Q: What is the target, and where does the binder sit?

A: The target is an ABM domain-containing protein from Alphaproteobacteria, possibly just one domain of it. The binder, a nanobody, covers a site made of helices, loops and a strand. Every structure and binding effect described here is predicted by computer, not measured.

Q: I have this target sequence: MSYAVWAEVPIKSEHFEAACEAVADIVVETRGEAGCHRFEPYRAADGSPTVLIHERWNDRAAFDFHHAQDYTRAVYRKYEDWLSGPVRIRELSDLSER

And this starting nanobody: QLQLVETGGGLVKPGGSLRLSCVVSGFSFVSSQLAWVRQAPGKELEWVSSILVRIDLTYYEDSVKGRFTISTDNAKNTLYLQMSSLKPEDTAVYYCARTDLNTGGIDYWGQGTQVTVSS

Folding the sequences together gives this model.
């Protein structure tokens, strides 16, 4: 059974473009992880300074492996300075078990 | 039942240090986003710092960045706030809190611990 989340990462407006670039820079490497089913970052169409990520992993351990990687942790170090508030993470259940 | 119990507050001189502790029970510590919030007299509640425990992602309010450090001891279900270079404007009641990850708001907090920074 997979582990799916919708993450919402609020960013200071003056750092938002850099935050988008930082997460975009790790997409290819993240999707190459054996446990990654989906890693899809977005920005909101209304221009809100929030990085939005739809993620799906084999399990919680695969999620933890991703977050231990140097490229992921480098993003976290930048985001620590750029966050405008606490993150939100919604665990998702599929409406269809495909 | 859910409990968040803060300790470590007190009176300290400007430039001093304190470490706040919060012992948590009644819910999964590792699956939580935990926070320190504070309220100075006559002021609204403000966020100080938060941590998404599982992935160690931290947030700091700008006025405390570089001076305060949030951390956890997962084996003891304990959240910490190491405060250094304390200023009179840090005087407040500090609360340990759990956020609702879906809304980002606070759904539980403790009774708080008083921190007073004064000559």
């Amino acid at each position: 059974m997979s582990y799916a989340v919708w993450a919402e990462v609020p960013i200071k407006s003056e750092h938002f473009e850099a935050a988008c670039e930082a997460v975009a820079d790790i997409v290819v490497e993240t999707r190459g992880e054996a446990g990654c089913h989906r890693f899809e970052p977005y920005r909101a169409a209304d221009g809100s300074p929030t990085v939005l990520i739809h993620e799906r992993w084999n399990d919680r351990a695969a999620f933890d492996f991703h977050h231990a990687q140097d490229y992921t942790r480098a993003v976290y170090r930048k985001y620590e300075d750029w966050l405008s508030g606490p993150v939100r993470i919604r665990e998702l259940s599929d409406l269809s078990e495909r | 039942q859910l409990q968040l119990v803060e300790t470590g507050g007190g009176l300290v001189k400007p430039g001093g240090s304190l470490r706040l502790s919060c012992v948590v029970s009644g819910f999964s510590f590792v699956s939580s986003q935990l926070a320190w919030v504070r309220q100075a007299p006559g002021k609204e509640l403000e966020w100080v710092s938060s941590i998404l425990v599982r992935i160690d992602l931290t947030y700091y309010e700008d006025s405390v960045k570089g001076r305060f450090t949030i951390s956890t001891d997962n084996a003891k279900n304990t959240l910490y706030l190491q405060m250094s270079s304390l200023k009179p404007e840090d005087t407040a009641v500090y609360y340990c809190a759990r956020t609702d990850l879906n809304t980002g708001g606070i759904d539980y907090w403790g009774q708080g611990t008083q921190v007073t920074v004064s000559s």

Numbering is sequential along each chain, and swaps are always in the binder. What happens with p.Tyr59Val plus p.Thr103Met?

A: Tyr59 in CDR2 lies along the target loop from Leu83 to Pro86, and Thr103 in CDR3 grazes target Arg88. The variant ties in silico, so the start remains the incumbent, the best design so far. Val59 retains only target Leu83, while Met103 brushes target Arg88 and Arg90. The ring's wider coverage may be dispensable.

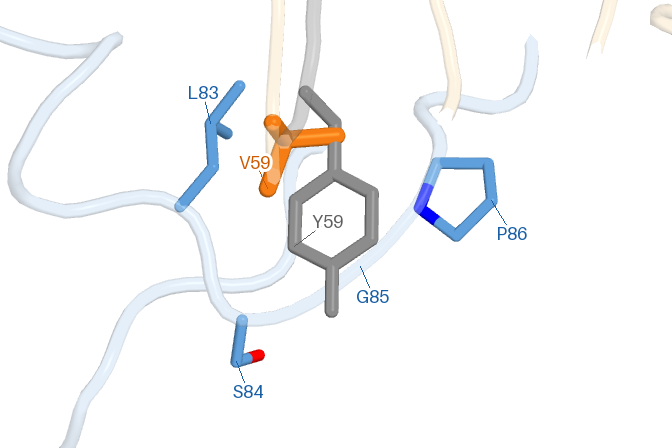
The p.Tyr59Val swap beside target Leu83 to Pro86, with the old side chain gray, the new one orange and target residues blue. Dashes in these pictures mark polar contacts in a single prediction; the text counts only contacts that most of the models share.

Q: What about p.Thr58Ala?

A: Thr58 in CDR2 hydrogen-bonds to target Glu80. The swap is computed to be about neutral and is not kept. Ala58 hardly reaches that glutamate, suggesting the bond contributes little.

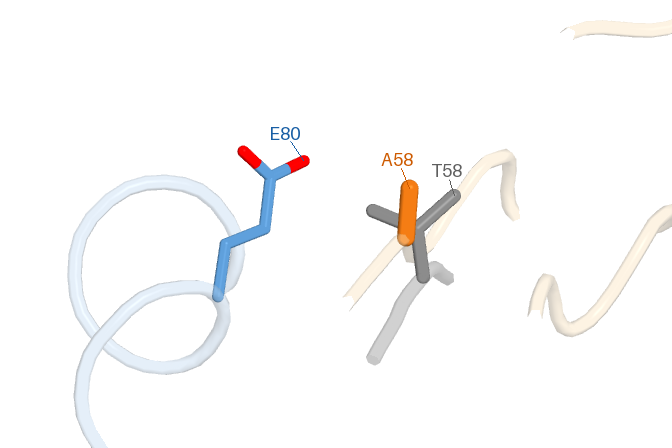
The p.Thr58Ala swap beside target Glu80.

Q: And p.Arg54Leu?

A: Arg54 in CDR2 rests against target Phe63 and Arg60, despite sharing the latter's charge. The variant underperforms in silico and is dropped. Leu54 cannot be placed reliably, so contacts do not explain the result.

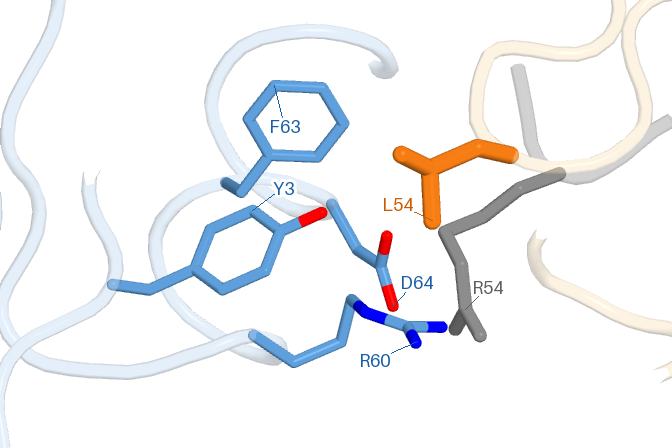
The p.Arg54Leu swap near target Arg60, Phe63 and Asp64.

Q: How does p.Gln33Ala with p.Tyr59Asn fare?

A: Gln33 in CDR1 hydrogen-bonds to the backbone of target Val87, and Tyr59 covers the adjoining loop residues. The pair is computed to be strongly unfavorable, so the incumbent stays. Neither new residue has a dependable modelled position. Alanine's side chain cannot supply that hydrogen bond, which may matter, but neither swap is isolated.

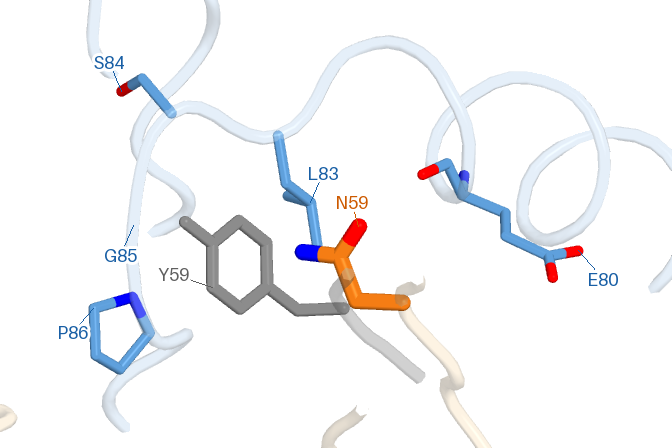
The p.Tyr59Asn swap near target Glu80 and Leu83 to Pro86.

Q: What comes of p.Thr58Lys with p.Asn102Glu?

A: Thr58 has its bond to target Glu80, and Asn102 in CDR3 makes a backbone hydrogen bond to target Arg90. This variant outperforms the start by a wide margin in silico and becomes the incumbent. Lys58 lies against target Glu80, while Glu102 leans on target Arg90 and forms a salt bridge with it. Each swap faces an opposite charge, which plausibly helps, though their contributions cannot be separated.

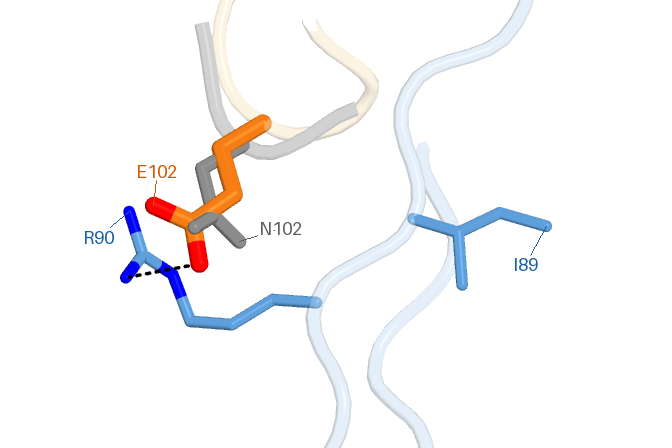
The p.Asn102Glu swap beside target Ile89 and Arg90.

Q: On that background, what do p.Arg54Asp and p.Thr103Trp do?

A: Arg54 touches target Arg60 and Phe63 and now forms a salt bridge with target Asp64. Thr103 skims target Arg88. The result is computed to be highly unfavorable, and neither swap is kept. Asp54 pairs with target Arg60 but sits close to the negative Asp64, while Trp103 makes only glancing contact. Trading attraction to target Asp64 for repulsion may be the cost.

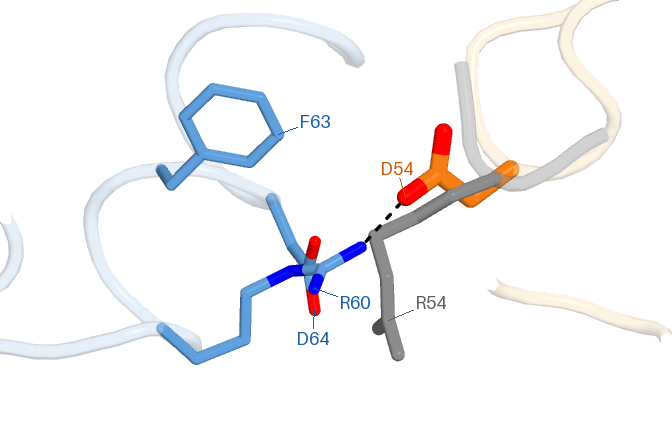
The p.Arg54Asp swap among target Arg60, Phe63 and Asp64.

Q: What about p.Gln33Phe with p.Tyr59Asp?

A: Gln33 touches target Pro86 and bonds to the Val87 backbone, while Tyr59 spans target Leu83 to Pro86. The variant underperforms badly in silico and is set aside. Both placements are uncertain. Losing the glutamine's bond is again a possible cause, as is bringing aspartate to a largely nonpolar loop.

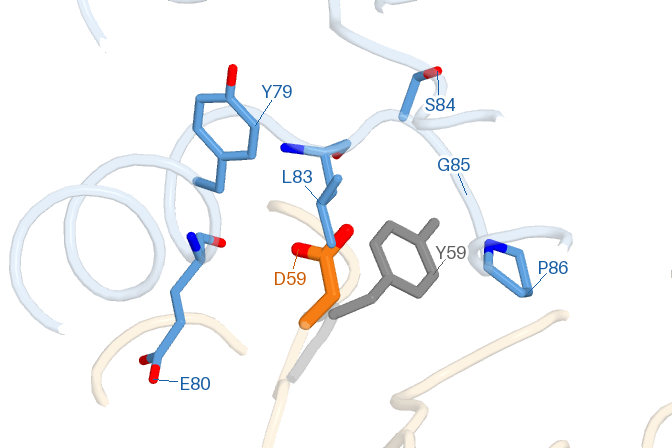
The p.Tyr59Asp swap, overlaid on the earlier design's pose, near target Tyr79, Glu80 and Leu83 to Pro86.

Q: And p.Asp100Ile alone?

A: Asp100 in CDR3 has no consistent contact with the target. The swap is computed to be favorable and joins the incumbent. Ile100 has no such contact either, and binder Glu102 loses its salt bridge while still touching target Arg90, so that bridge appears inessential. The contacts do not explain the gain.

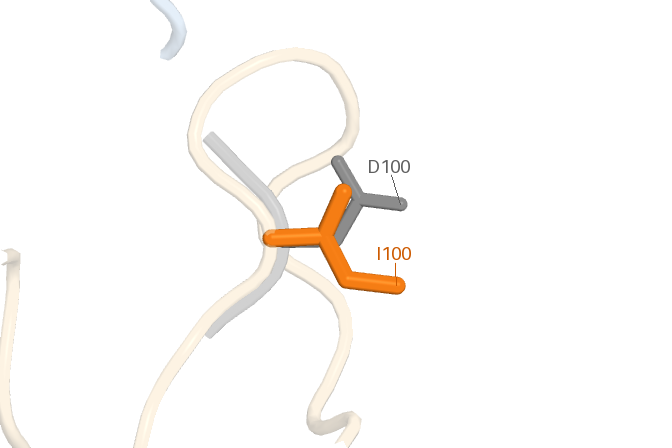
The p.Asp100Ile swap, with no target residue near enough to draw.

Q: What happens with p.Lys58Trp and p.Glu102Arg?

A: Lys58 rests on target Glu80, and Glu102 on target Arg90. In silico the pair greatly underperforms the incumbent, which stands. Both new residues keep those partners, and Arg102 adds a backbone-to-backbone hydrogen bond with target Ile89. However, Trp58 offers no complementary charge and Arg102 puts positive beside positive, so electrostatics is a likely cause.

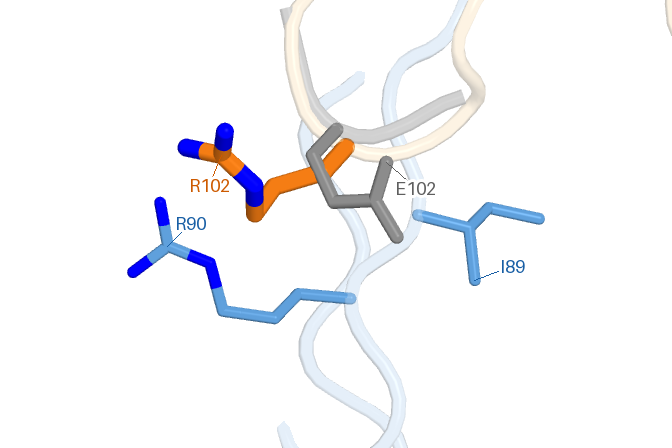
The p.Glu102Arg swap beside target Ile89 and Arg90.

Q: How about p.Leu57Phe with p.Tyr59Phe?

A: Leu57 in CDR2 nestles against target Tyr76, Leu83 and Val87, and Tyr59 follows the target loop. The combination is computed to be strongly unfavorable and is discarded. Phe57 additionally reaches target Tyr79 and Glu80, while Phe59 loses target Ser84. Binder Gln33 and Trp47 leave target Pro86, and binder Lys58 leaves target Glu80. The extra bulk at 57 may displace its neighbors.

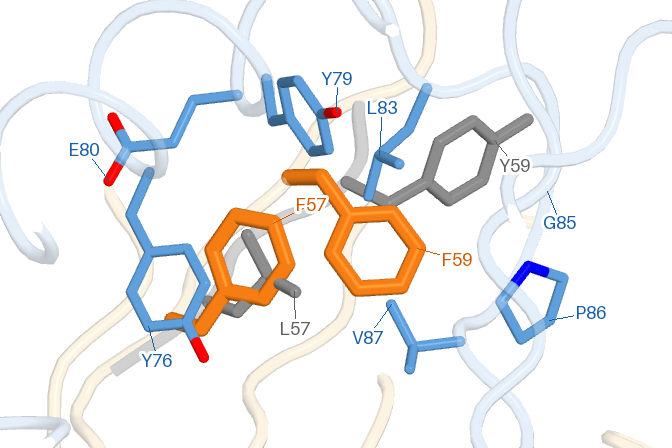
The p.Leu57Phe and p.Tyr59Phe swaps near target Tyr76, Tyr79, Glu80, Leu83, Pro86 and Val87.

Q: And p.Arg54Asp with p.Ile55Met?

A: Arg54 touches target Arg60 and Phe63 and pairs with target Asp64. Ile55 in CDR2 contacts target Phe63, His67 and Tyr76, with a backbone hydrogen bond to target Arg73. The variant underperforms heavily in silico, leaving the incumbent unchanged. Met55 adds target Ile89 but loses that bond, and Asp54 again bridges to target Arg60 while close to Asp64. Suspicion falls on the recurring aspartate, though it is not isolated.

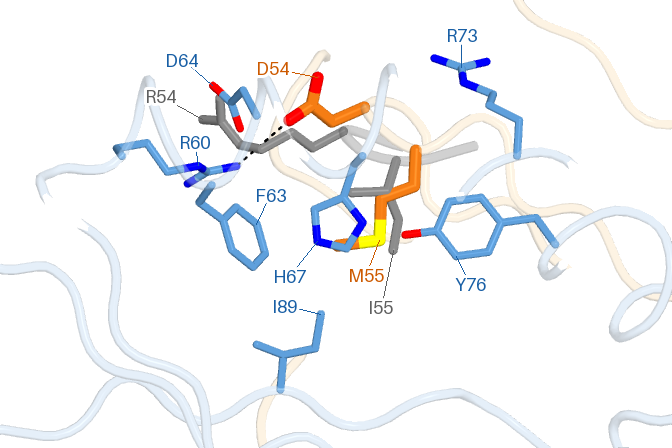
The p.Ile55Met and p.Arg54Asp swaps near target Arg60, Phe63, Asp64, His67, Arg73, Tyr76 and Ile89.

Q: What do p.Leu57Phe and p.Glu102Trp do together?

A: Leu57 sits on target Tyr76, Leu83 and Val87, and Glu102 on target Arg90. They are computed to be very unfavorable swaps in combination, and neither carries forward. Phe57 adds target Tyr79, and Trp102 touches target Arg90 without a negative charge. Despite some gains elsewhere, binder Gln33, Trp47 and Lys58 lose the same contacts as in the earlier Phe57 variant, again suggesting crowding.

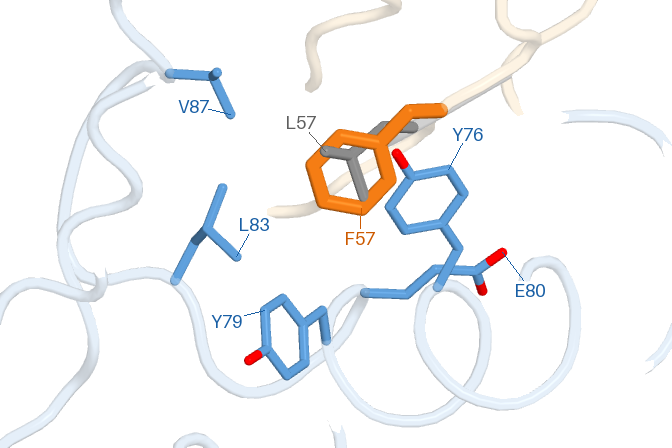
The p.Leu57Phe swap among target Tyr76, Tyr79, Glu80, Leu83 and Val87.

Q: What about p.Ser28Asn?

A: Ser28 in CDR1 makes no lasting target contact. The variant is about level in silico, so the incumbent stays. Asn28 is equally unengaged, which probably accounts for that.

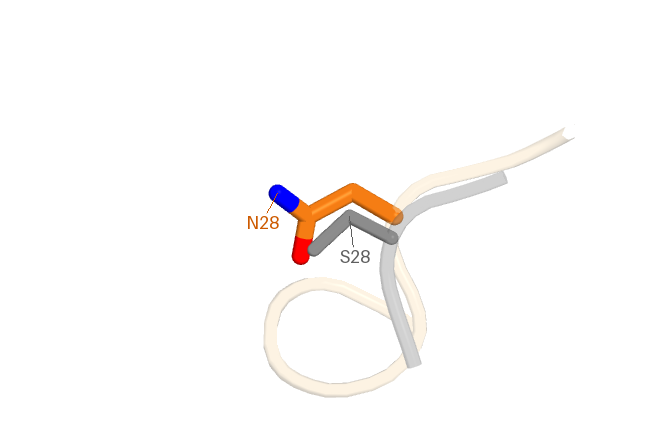
The p.Ser28Asn swap, with no target residue within drawing range.

Q: And p.Val30Ile with p.Gly105Glu?

A: Neither Val30 in CDR1 nor Gly105 in CDR3 consistently meets the target. The pair is computed to be roughly neutral and is not adopted. The replacements likewise seem to lie outside the interface.

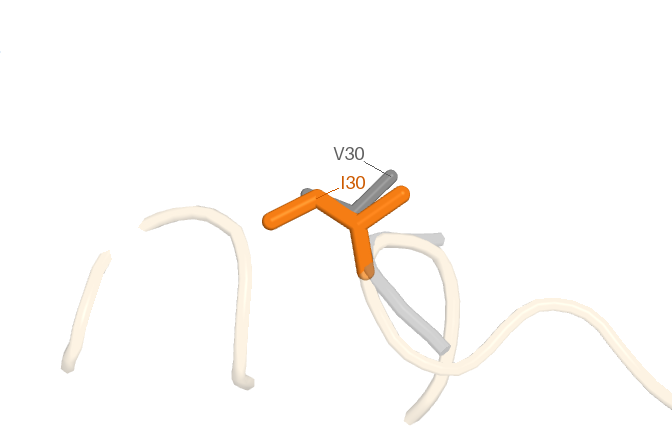
The p.Val30Ile swap, with no target residue close enough to show.

Q: How does p.Tyr59Leu with p.Glu102Tyr fare?

A: Tyr59 covers target Leu83 to Pro86, and Glu102 touches target Arg90. This variant underperforms sharply in silico and is dropped. Neither side chain can be located with confidence. Losing the negative charge at 102 might contribute, but no contacts confirm it.

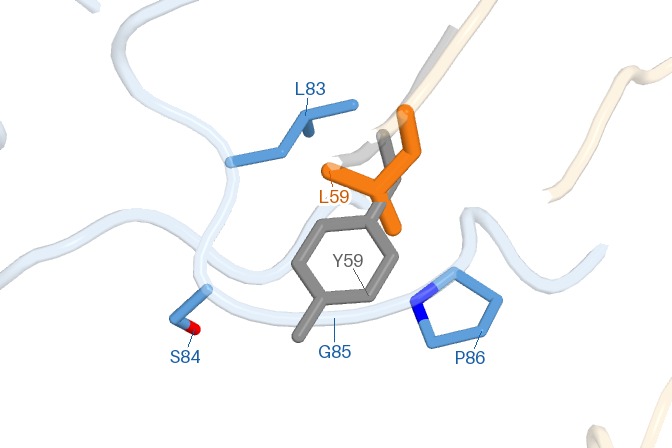
The p.Tyr59Leu swap beside target Leu83 to Pro86.

Q: What about p.Leu57Ile alone?

A: Leu57 contacts target Tyr76, Leu83 and Val87. The swap is computed to be strongly unfavorable, so leucine stays. Ile57 holds only target Tyr76, and binder Trp47, Arg54 and Ile55 lose target Pro86, Phe63 and Tyr76, respectively. Isoleucine matches leucine in size but branches nearer the backbone, so shape appears to matter here.

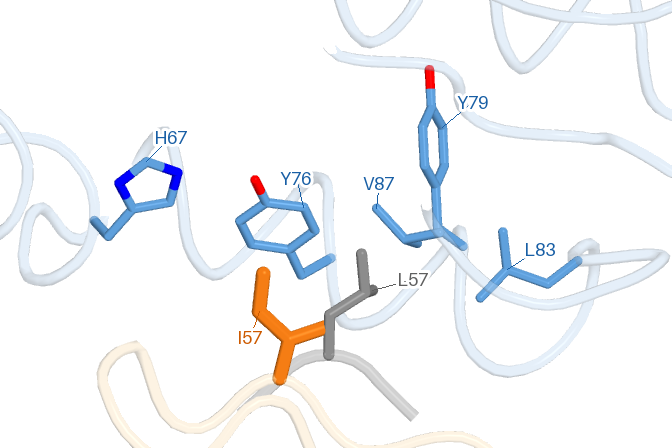
The p.Leu57Ile swap among target His67, Tyr76, Tyr79, Leu83 and Val87.

Q: And p.Val53Ile with p.Tyr59Ala?

A: Val53 in CDR2 has no stable target contact, while Tyr59 spans target Leu83 to Pro86. The variant outperforms the incumbent in silico and replaces it. Ile53 remains unengaged, and Ala59 touches only target Leu83. In the binder framework, Trp47 gains target Ser84 and Gly85, and Tyr60 gains a backbone hydrogen bond to target Lys12. Binder Leu57 loses target Val87. Removing the ring may let the framework approach the loop, although Ile53 could also contribute.

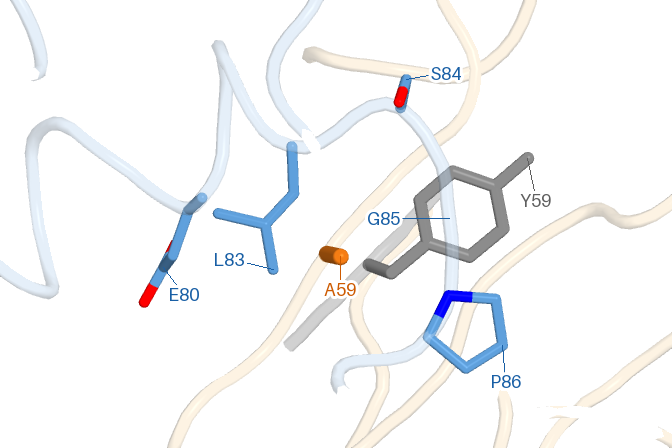
The p.Tyr59Ala swap near target Glu80 and Leu83 to Pro86.

Q: Which design is best overall?

A: That latest incumbent, which carries p.Val53Ile, p.Thr58Lys, p.Tyr59Ala, p.Asp100Ile and p.Asn102Glu. It far outperforms the start in silico, and its interface is predicted with confidence.

Its sequence is: QLQLVETGGGLVKPGGSLRLSCVVSGFSFVSSQLAWVRQAPGKELEWVSSILIRIDLKAYEDSVKGRFTISTDNAKNTLYLQMSSLKPEDTAVYYCARTILETGGIDYWGQGTQVTVSS

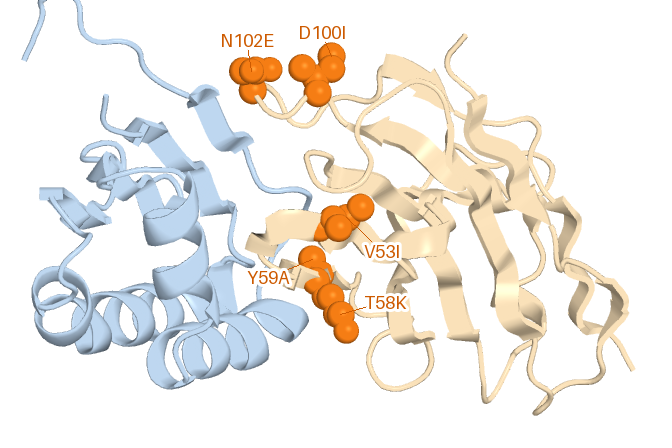
The whole final complex, with the target pale blue, the binder pale orange and side chains that differ from the start as orange spheres.

Q: What does this target want from a binder?

A: The predictions favor a closely fitted hydrophobic center, with binder Ile55 against target Phe63, His67 and Tyr76, and binder Leu57 against target Tyr76 and Leu83. Around it they favor complementary charges: binder Arg54, Asp56, Lys58, Asp62 and Glu102 face target Asp64, Arg73, Glu80, Lys12 and Arg90, respectively. Binder Gln33 and the Leu101 backbone hydrogen-bond to the target backbone at Val87 and Ile89.

Binder position 59 can be small, at least alongside Ile53, with Trp47 covering the target loop. Isoleucine is favored over aspartate at binder position 100, for reasons the contacts leave open.

The predictions argue against isoleucine at binder position 57 and leucine at 54. On evidence from paired swaps only, they also discourage phenylalanine at 57, aspartate at 54, replacing Gln33, and giving up the charges at 58 and 102. Overall, they favor matching shape and charge over simply touching more of the target.